The target is a protein from Alphaproteobacteria that contains a limonene-1,2-epoxide hydrolase domain.

The target sequence used here: MMTNRDQALAFIELWSRRDLDAILAAMTDDCFYHNIPWPPLVGRDAIREGLAMFVGDAEAIDWRVLHAAETPDGAVLTERLDRFLIKGQWIEMPVMGTFELRDGLIARWRDYFDAAQFQQAMAALA

The starting design, a 64-residue minibinder: SNMREKIKFFLIFLNYALYFMRAALEQAKAAGSSKEEIDALQDGLNEVEKAIEEAEEMHEIYSQ

Backbone model:
Amino acid sequence: MMTNRDQALAFIELWSRRDLDAILAAMTDDCFYHNIPWPPLVGRDAIREGLAMFVGDAEAIDWRVLHAAETPDGAVLTERLDRFLIKGQWIEMPVMGTFELRDGLIARWRDYFDAAQFQQAMAALA
Amino acid sequence: SNMREKIKFFLIFLNYALYFMRAALEQAKAAGSSKEEIDALQDGLNEVEKAIEEAEEMHEIYSQ
Repeated sequence: MMTNRDQALAFIELWSRRDLDAILAAMTDDCFYHNIPWPPLVGRDAIREGLAMFVGDAEAIDWRVLHAAETPDGAVLTERLDRFLIKGQWIEMPVMGTFELRDGLIARWRDYFDAAQFQQAMAALA
Repeated sequence: SNMREKIKFFLIFLNYALYFMRAALEQAKAAGSSKEEIDALQDGLNEVEKAIEEAEEMHEIYSQ
């Protein structure tokens, strides 16, 4: 029997396959997904639209979990170094993420990261 | 040039933001959100689109 922590870690690892259909299938129909610098998206259709460019561009995704913990009420908190390969260049972004699960699927997901740092990391590789 | 590549990656970043903004706007319309919410999302989307247009012009200049 998998804990919520194990399920969130498996979901994070799923991204290495860069299969958007599989990623969305691991979410609830009404999943709340919030990259904090940008507006939140609710539901698989909106999430697909928001992620299409990133998943399509990525040549590799290697999201590394540094720490993970499960709260008493079942939320999963992760500290990650998210690495991804865009146009032949590796970009690394520190991210703090929170996950809430329902029936083994991701129901709520928030990623906290600095958008200016992201922009600068991409510009620095040029 | 180095500047050309920097503008290219800035455009990639802006396009990630654009796709999230578009998705949020379409979700708000489909959900029947208030006019105020829809207008705010549209304004944000317009600002990203303007930044993309300006960056594309600069990219063309540095590509000559």

The site on the target is largely nonpolar. It includes a loop running from P37 to V42, a helix bearing G50, M53 and F54, strand residues such as F84, I86 and I91, and another helix with A115, F118, Q119 and M122. The binder meets it mainly through its first helix.

All structures and effects here come from comparing computed models, not from measurement. Each mutant is built on the reference, meaning the best design so far, and judged against it.

## Mutant 1: positions 5, 6 and 23

Q: Binder E5 and K6 rest against target A126, while binder A23, farther along the first helix, meets target L41 and E49. How do E5→M, K6→E and A23→Y together change binding?

A: They sharply erode predicted binding, and the starting design remains the reference. The mutant cannot be placed reliably on the target. Tyrosine may be too bulky for the alanine's spot, but the three effects cannot be separated.

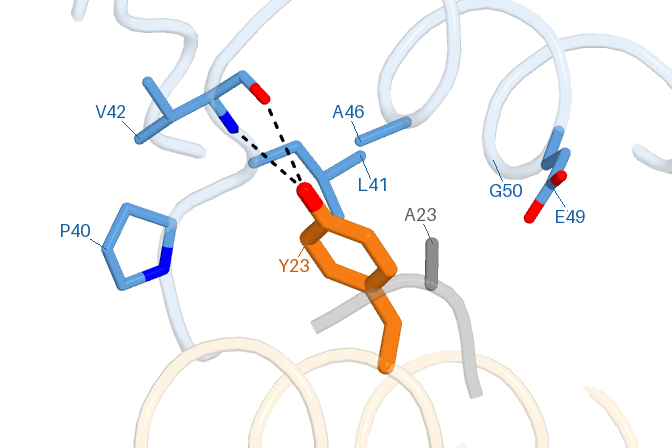
A23→Y near target L41, A46 and E49, with the old side chain in gray, the new one in orange and target residues in blue. Each close-up shows one of several predicted models, with close polar atoms joined by dashes; the description keeps to bonds found in a majority of the models.

## Mutant 2: asparagine at 13

Q: Binder F13 sits among target W38, A115, F118 and Q119. Would dropping F13→N from the panel mean missing a better binder?

A: No, drop it; predicted binding declines steeply. No dependable bound arrangement emerges. A short, polar amide is probably a poor substitute for a ring that lies against aromatic neighbours.

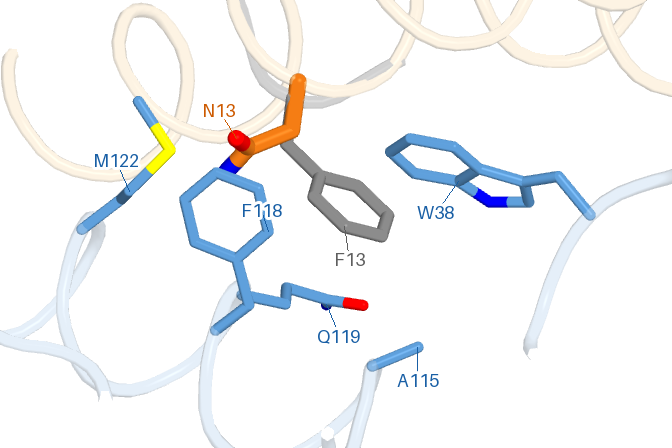
F13→N laid onto the reference pose, with target W38, A115, F118 and Q119.

## Mutant 3: histidine at 16

Q: Binder Y16 touches target M53, F54 and F118 and hydrogen-bonds to D57. Is Y16→H favourable or unfavourable for binding?

A: Strongly unfavourable in the prediction, which leaves the binder's position uncertain. Histidine keeps a ring but is more polar, which likely suits these greasy neighbours poorly.

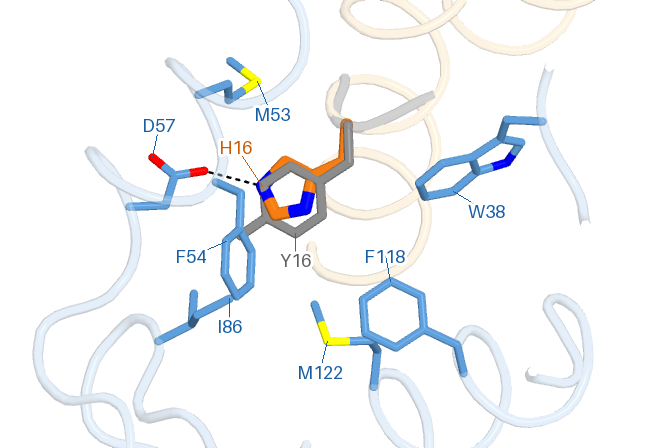
Y16→H among target M53, F54, D57 and F118.

## Mutant 4: histidine at 13

Q: What does F13→H do to binding, given that it replaces the binder's phenyl ring beside target W38, A115, F118 and Q119?

A: It greatly weakens modelled binding, and no contacts can be assigned with confidence. Taken with asparagine, this suggests that the position needs a large ring with a broad nonpolar face.

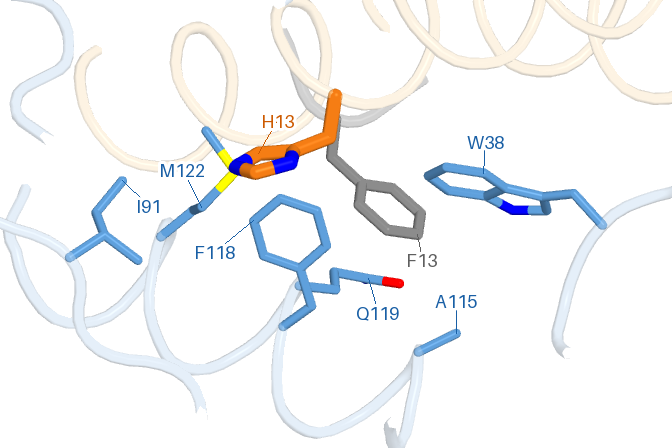
F13→H laid onto the reference pose, near target W38, F118 and Q119.

## Mutant 5: tyrosine at 21

Q: Binder M21 leans on P39 in the target's loop. Would leaving out M21→Y mean missing a better binder?

A: Yes, keep it; it is predicted to bind far better and becomes the reference. Y21 still meets target P39, and binder Y16 now reaches target W38. Aromatic rings stack well against proline, which may explain a gain that comes despite binder E26 approaching the like-charged target E49.

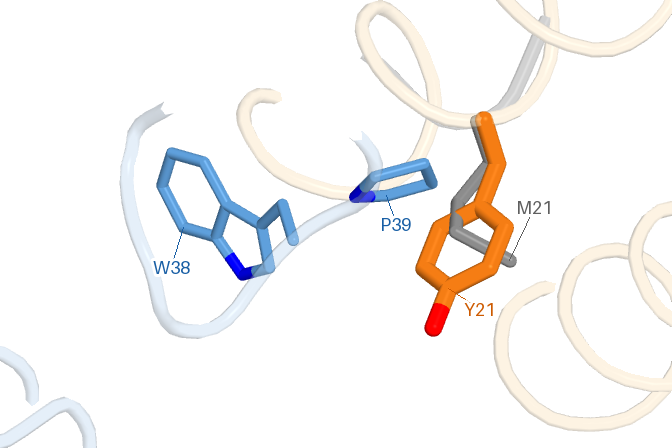
M21→Y beside target W38 and P39.

## Mutant 6: aspartate at 16

Q: Binder Y16 now contacts target W38, M53, F54 and F118, and still hydrogen-bonds to D57. Is Y16→D favourable or unfavourable?

A: Very unfavourable for computed binding, with no convincing placement on the target. Aspartate removes nonpolar surface and would bring a negative charge near target D57, both plausible costs.

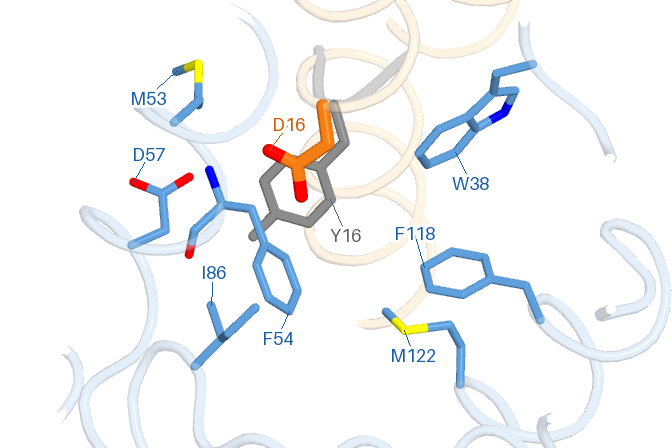
Y16→D with target W38, M53, F54 and D57.

## Mutant 7: positions 1, 17 and 21

Q: Binder S1, at the tip of the chain, grazes target L125, while binder A17 and Y21 contact target W38 and P39, respectively. How do S1→M, A17→F and Y21→V change binding?

A: They cut predicted binding heavily, so none is kept. M1 settles against target L125, and F17 and V21 keep the old partners. Among other shifts, binder Y16 loses target W38 and binder F20 loses target N35. Giving up the ring at 21 is a likely cost, though it is not tested alone.

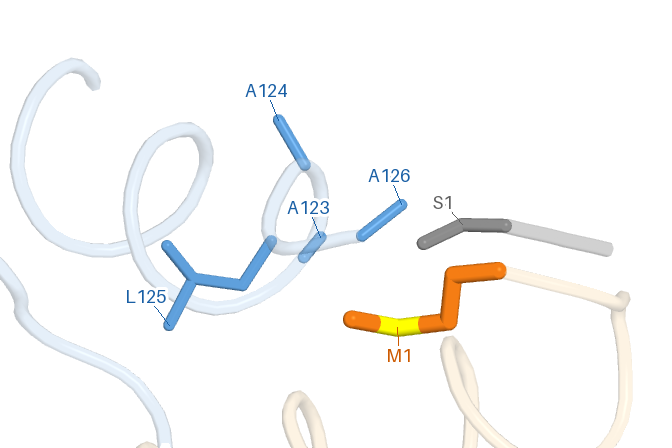
S1→M beside target A123, A124, L125 and A126.

## Mutant 8: valine at 24

Q: Binder A24 lies against target P39. Would discarding A24→V mean losing a better binder?

A: No; expected binding falls a long way, and the model cannot settle on a complex. Valine's extra methyl groups may crowd a place where the helix runs close to the target's loop.

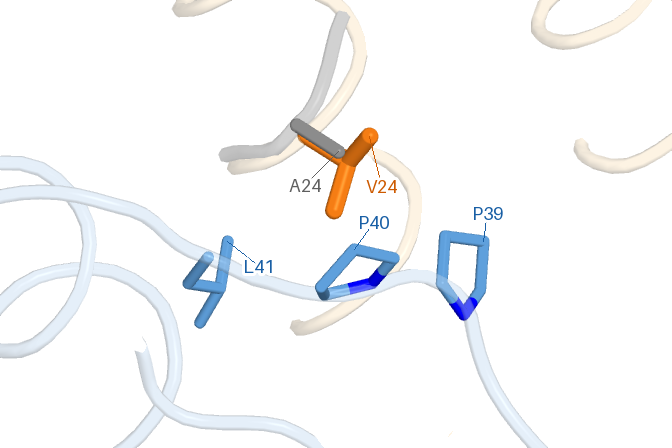
A24→V next to target P39, P40 and L41.

## Mutant 9: phenylalanine at 23

Q: Binder A23 tucks against target L41 and E49. Does A23→F work for or against binding?

A: Heavily against it in the prediction, and the new contacts are too uncertain to read. As with the tyrosine in mutant 1, there is probably too little room for a ring.

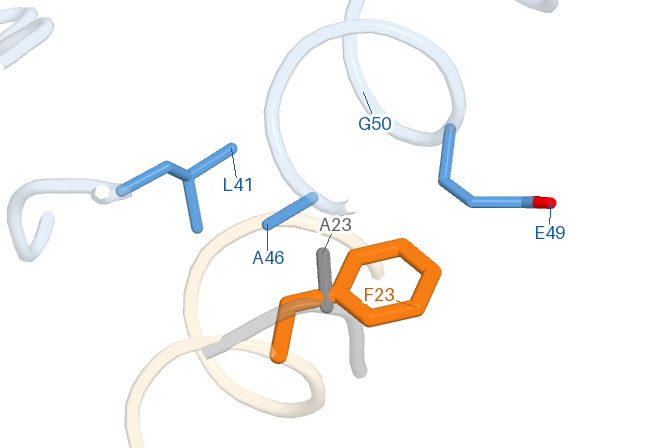
A23→F near target L41, A46, E49 and G50.

## Mutant 10: methionine at 27

Q: Binder Q27 touches target V42 and A46 and hydrogen-bonds to the V42 backbone. How does Q27→M change binding?

A: It severely erodes predicted binding, leaving no trustworthy pose. Methionine has similar reach but lacks the amide, so the backbone hydrogen bond probably matters.

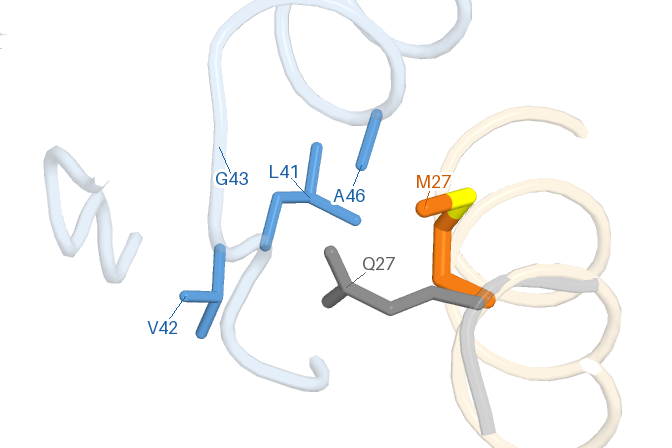
Q27→M with target L41, V42, G43 and A46.

## Mutant 11: proline at 19

Q: Binder Y19 lies across target G50 and M53. Would dropping Y19→P mean missing a better binder?

A: Yes; predicted binding improves, and this becomes the reference, carrying Y21 with it. P19 keeps both partners. Binder M3 and I7 pick up target L125 and binder K6 reaches target A121, while binder F9, I12 and Y16 give up some contact. Proline usually disrupts a helix, but here a bend or a smaller side chain may let the helix sit better.

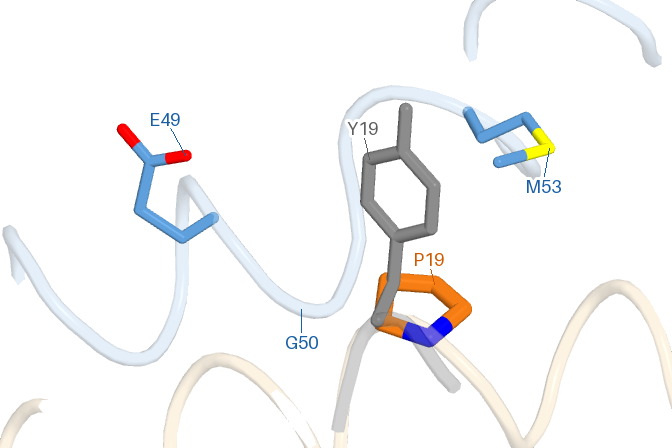
Y19→P beside target E49, G50 and M53.

## Mutant 12: valine at 55

Q: A55, on the binder's second helix, only brushes target M122. Is A55→V favourable or unfavourable?

A: Neither; it looks neutral in the model, and the reference stands. V55 is also in only faint contact with target M122, and binder F13 loses target F118. The position seems too peripheral for this small change to count.

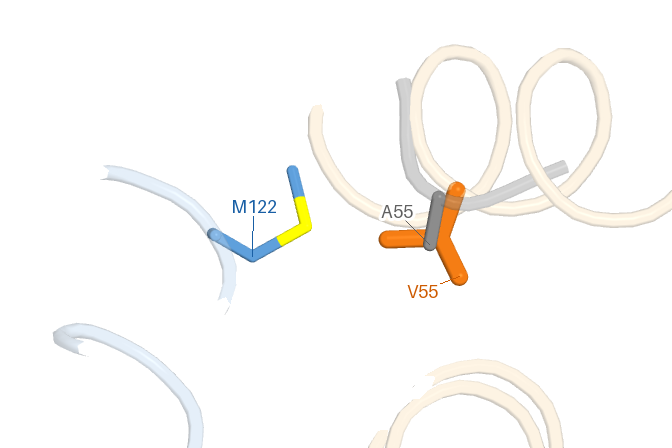
A55→V near target M122.

## Mutant 13: isoleucine at 16

Q: In the reference, binder Y16 meets target M53, F54 and I86 and hydrogen-bonds to D57. What does Y16→I do to binding?

A: It boosts predicted binding, and I16 joins P19 and Y21 in the reference. Isoleucine gives up target M53 and D57 and nestles among W38, F54, F84 and I86. The hydrogen bond is apparently dispensable: a good fit to this hydrophobic cluster seems to matter more, consistent with the losses for histidine and aspartate.

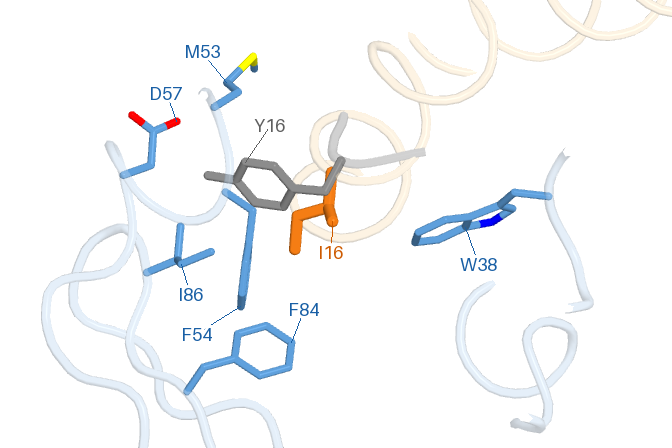
Y16→I among target W38, M53, F54, D57, F84 and I86.

## Mutant 14: positions 20, 23 and 55

Q: Binder F20 is surrounded by target Y33, W38, L41, G50 and L51, while binder A23 and A55 touch target L41 and M122, respectively. Would skipping the combination of F20→K, A23→V and A55→L mean missing a better binder?

A: No, skip it; modelled binding is far worse, with no reliable fit to the target. Placing lysine's charge in a nonpolar pocket is the main suspect, although the other replacements could contribute.

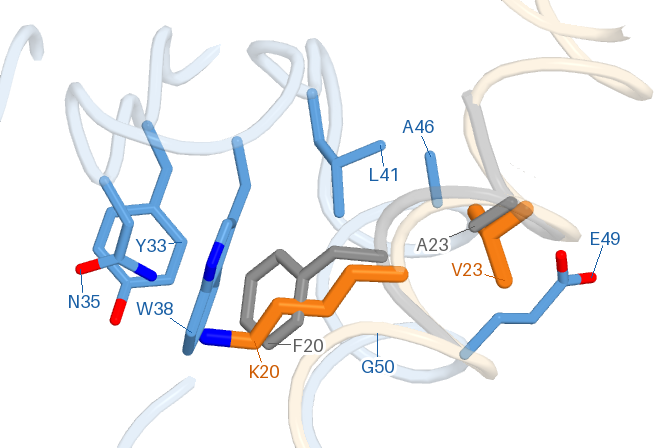
F20→K and A23→V laid onto the reference pose, with target Y33, W38, L41 and G50.

## Mutant 15: positions 6, 13 and 14

Q: Binder K6 touches target A121, binder F13 contacts target W38, M93, F113, A115 and F118, and binder L14 has no consistent partner. Are K6→E, F13→Y and L14→W together favourable or unfavourable?

A: Favourable for predicted binding, and all three enter the reference. Y13 hydrogen-bonds to target W38 while lying against A115, F118 and Q119. Binder W14 rests on target Q119 and hydrogen-bonds to it, whereas binder E6 only skims that residue. Elsewhere, binder F9 regains target M122, and binder M3 and F10 lose contacts. The new hydrogen bonds plausibly help, but no single replacement can take the credit.

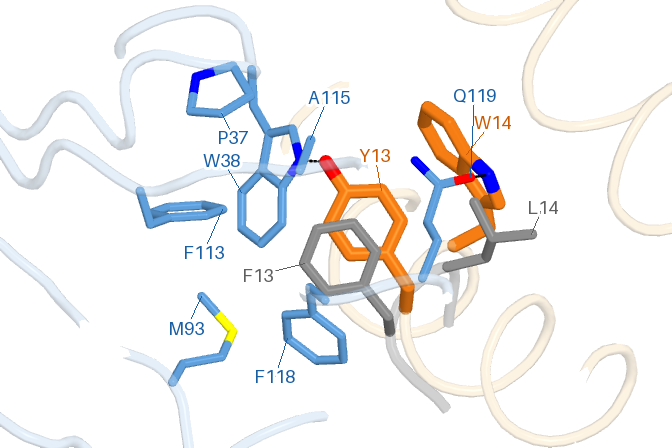
F13→Y and L14→W with target W38, A115, F118 and Q119.

## Mutant 16: asparagine at 9

Q: Binder F9 presses against target Q89, I91 and M122. How does F9→N change binding?

A: It erodes predicted binding, so F9 stays. N9 instead contacts target A123 and L125 and hydrogen-bonds to K87 and the L125 backbone, while binder F10 regains target Q119. These contacts apparently do not repay the loss of the ring's packing.

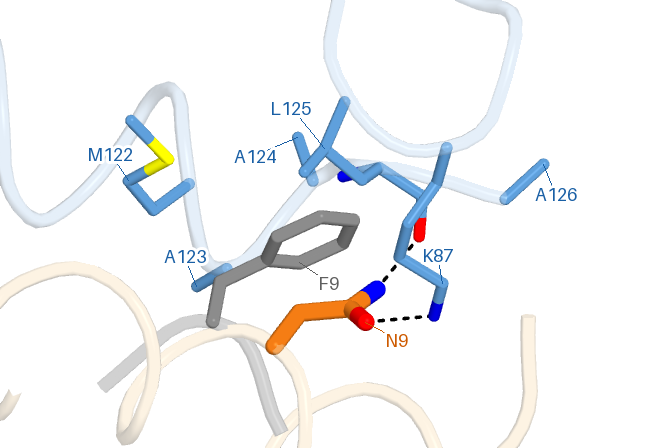
F9→N with the reference binder laid onto the new pose, near target K87, M122, A123 and L125.

## Mutant 17: valine at 16

Q: Binder I16 sits among target W38, F54, F84 and I86. Would dropping I16→V mean missing a better binder?

A: No, it is predicted to bind about the same, and I16 stays. Valine keeps target W38 and F54 but no longer reaches F84 or I86, suggesting that nonpolar contact with the first pair provides much of the benefit.

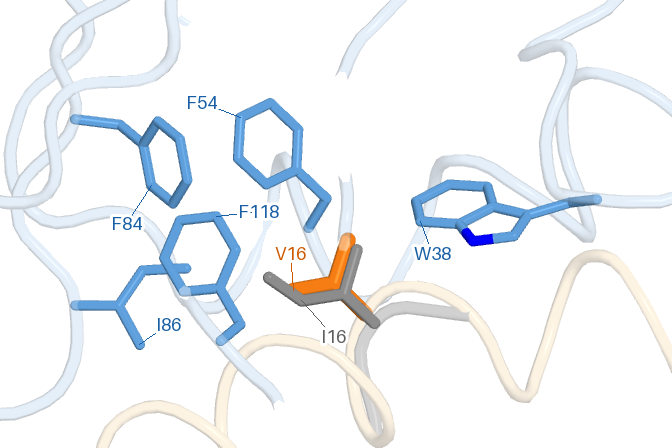
I16→V with target W38, F54, F84 and I86.

## What this target wants

The best design is mutant 15, which carries K6→E, F13→Y, L14→W, Y16→I, Y19→P and M21→Y and is predicted to bind far better than the start.

Its sequence: SNMREEIKFFLIYWNIALPFYRAALEQAKAAGSSKEEIDALQDGLNEVEKAIEEAEEMHEIYSQ

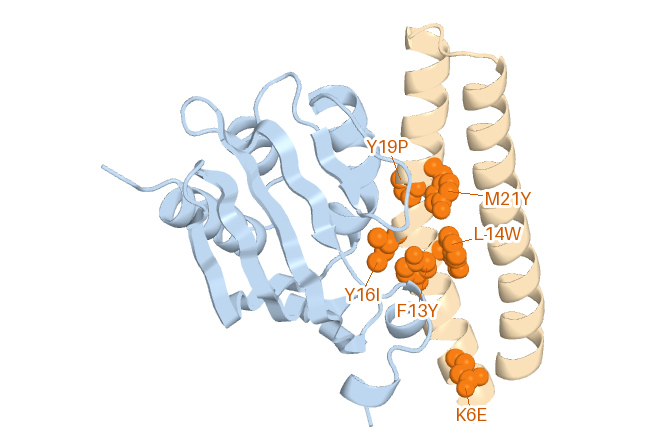
The whole final complex, with the target in pale blue, the binder in pale orange and side chains that differ from the start as orange spheres.

The predictions favour a mostly hydrophobic face on the binder's first helix, gathered around target W38 and P39. They prefer aromatic rings at binder positions 9, 13 and 21: phenylalanine against target I91 and M122, phenylalanine or tyrosine beside W38 and F118, and tyrosine on P39. Binder F20 also appears to carry the interface, though it is never replaced alone. Binder position 16 does best with isoleucine or valine, and at 19 proline outranks tyrosine.

Among hydrogen bonds, the models favour keeping binder Q27 on the backbone of target V42. Those from binder Y13 and W14 may help too, although their support comes from a combined mutant.

The predictions argue against smaller polar side chains at binder positions 9, 13 and 16, against charge at 16 and probably 20, and against added bulk at 23 and 24, where alanine seems to let the helix lie close to the target.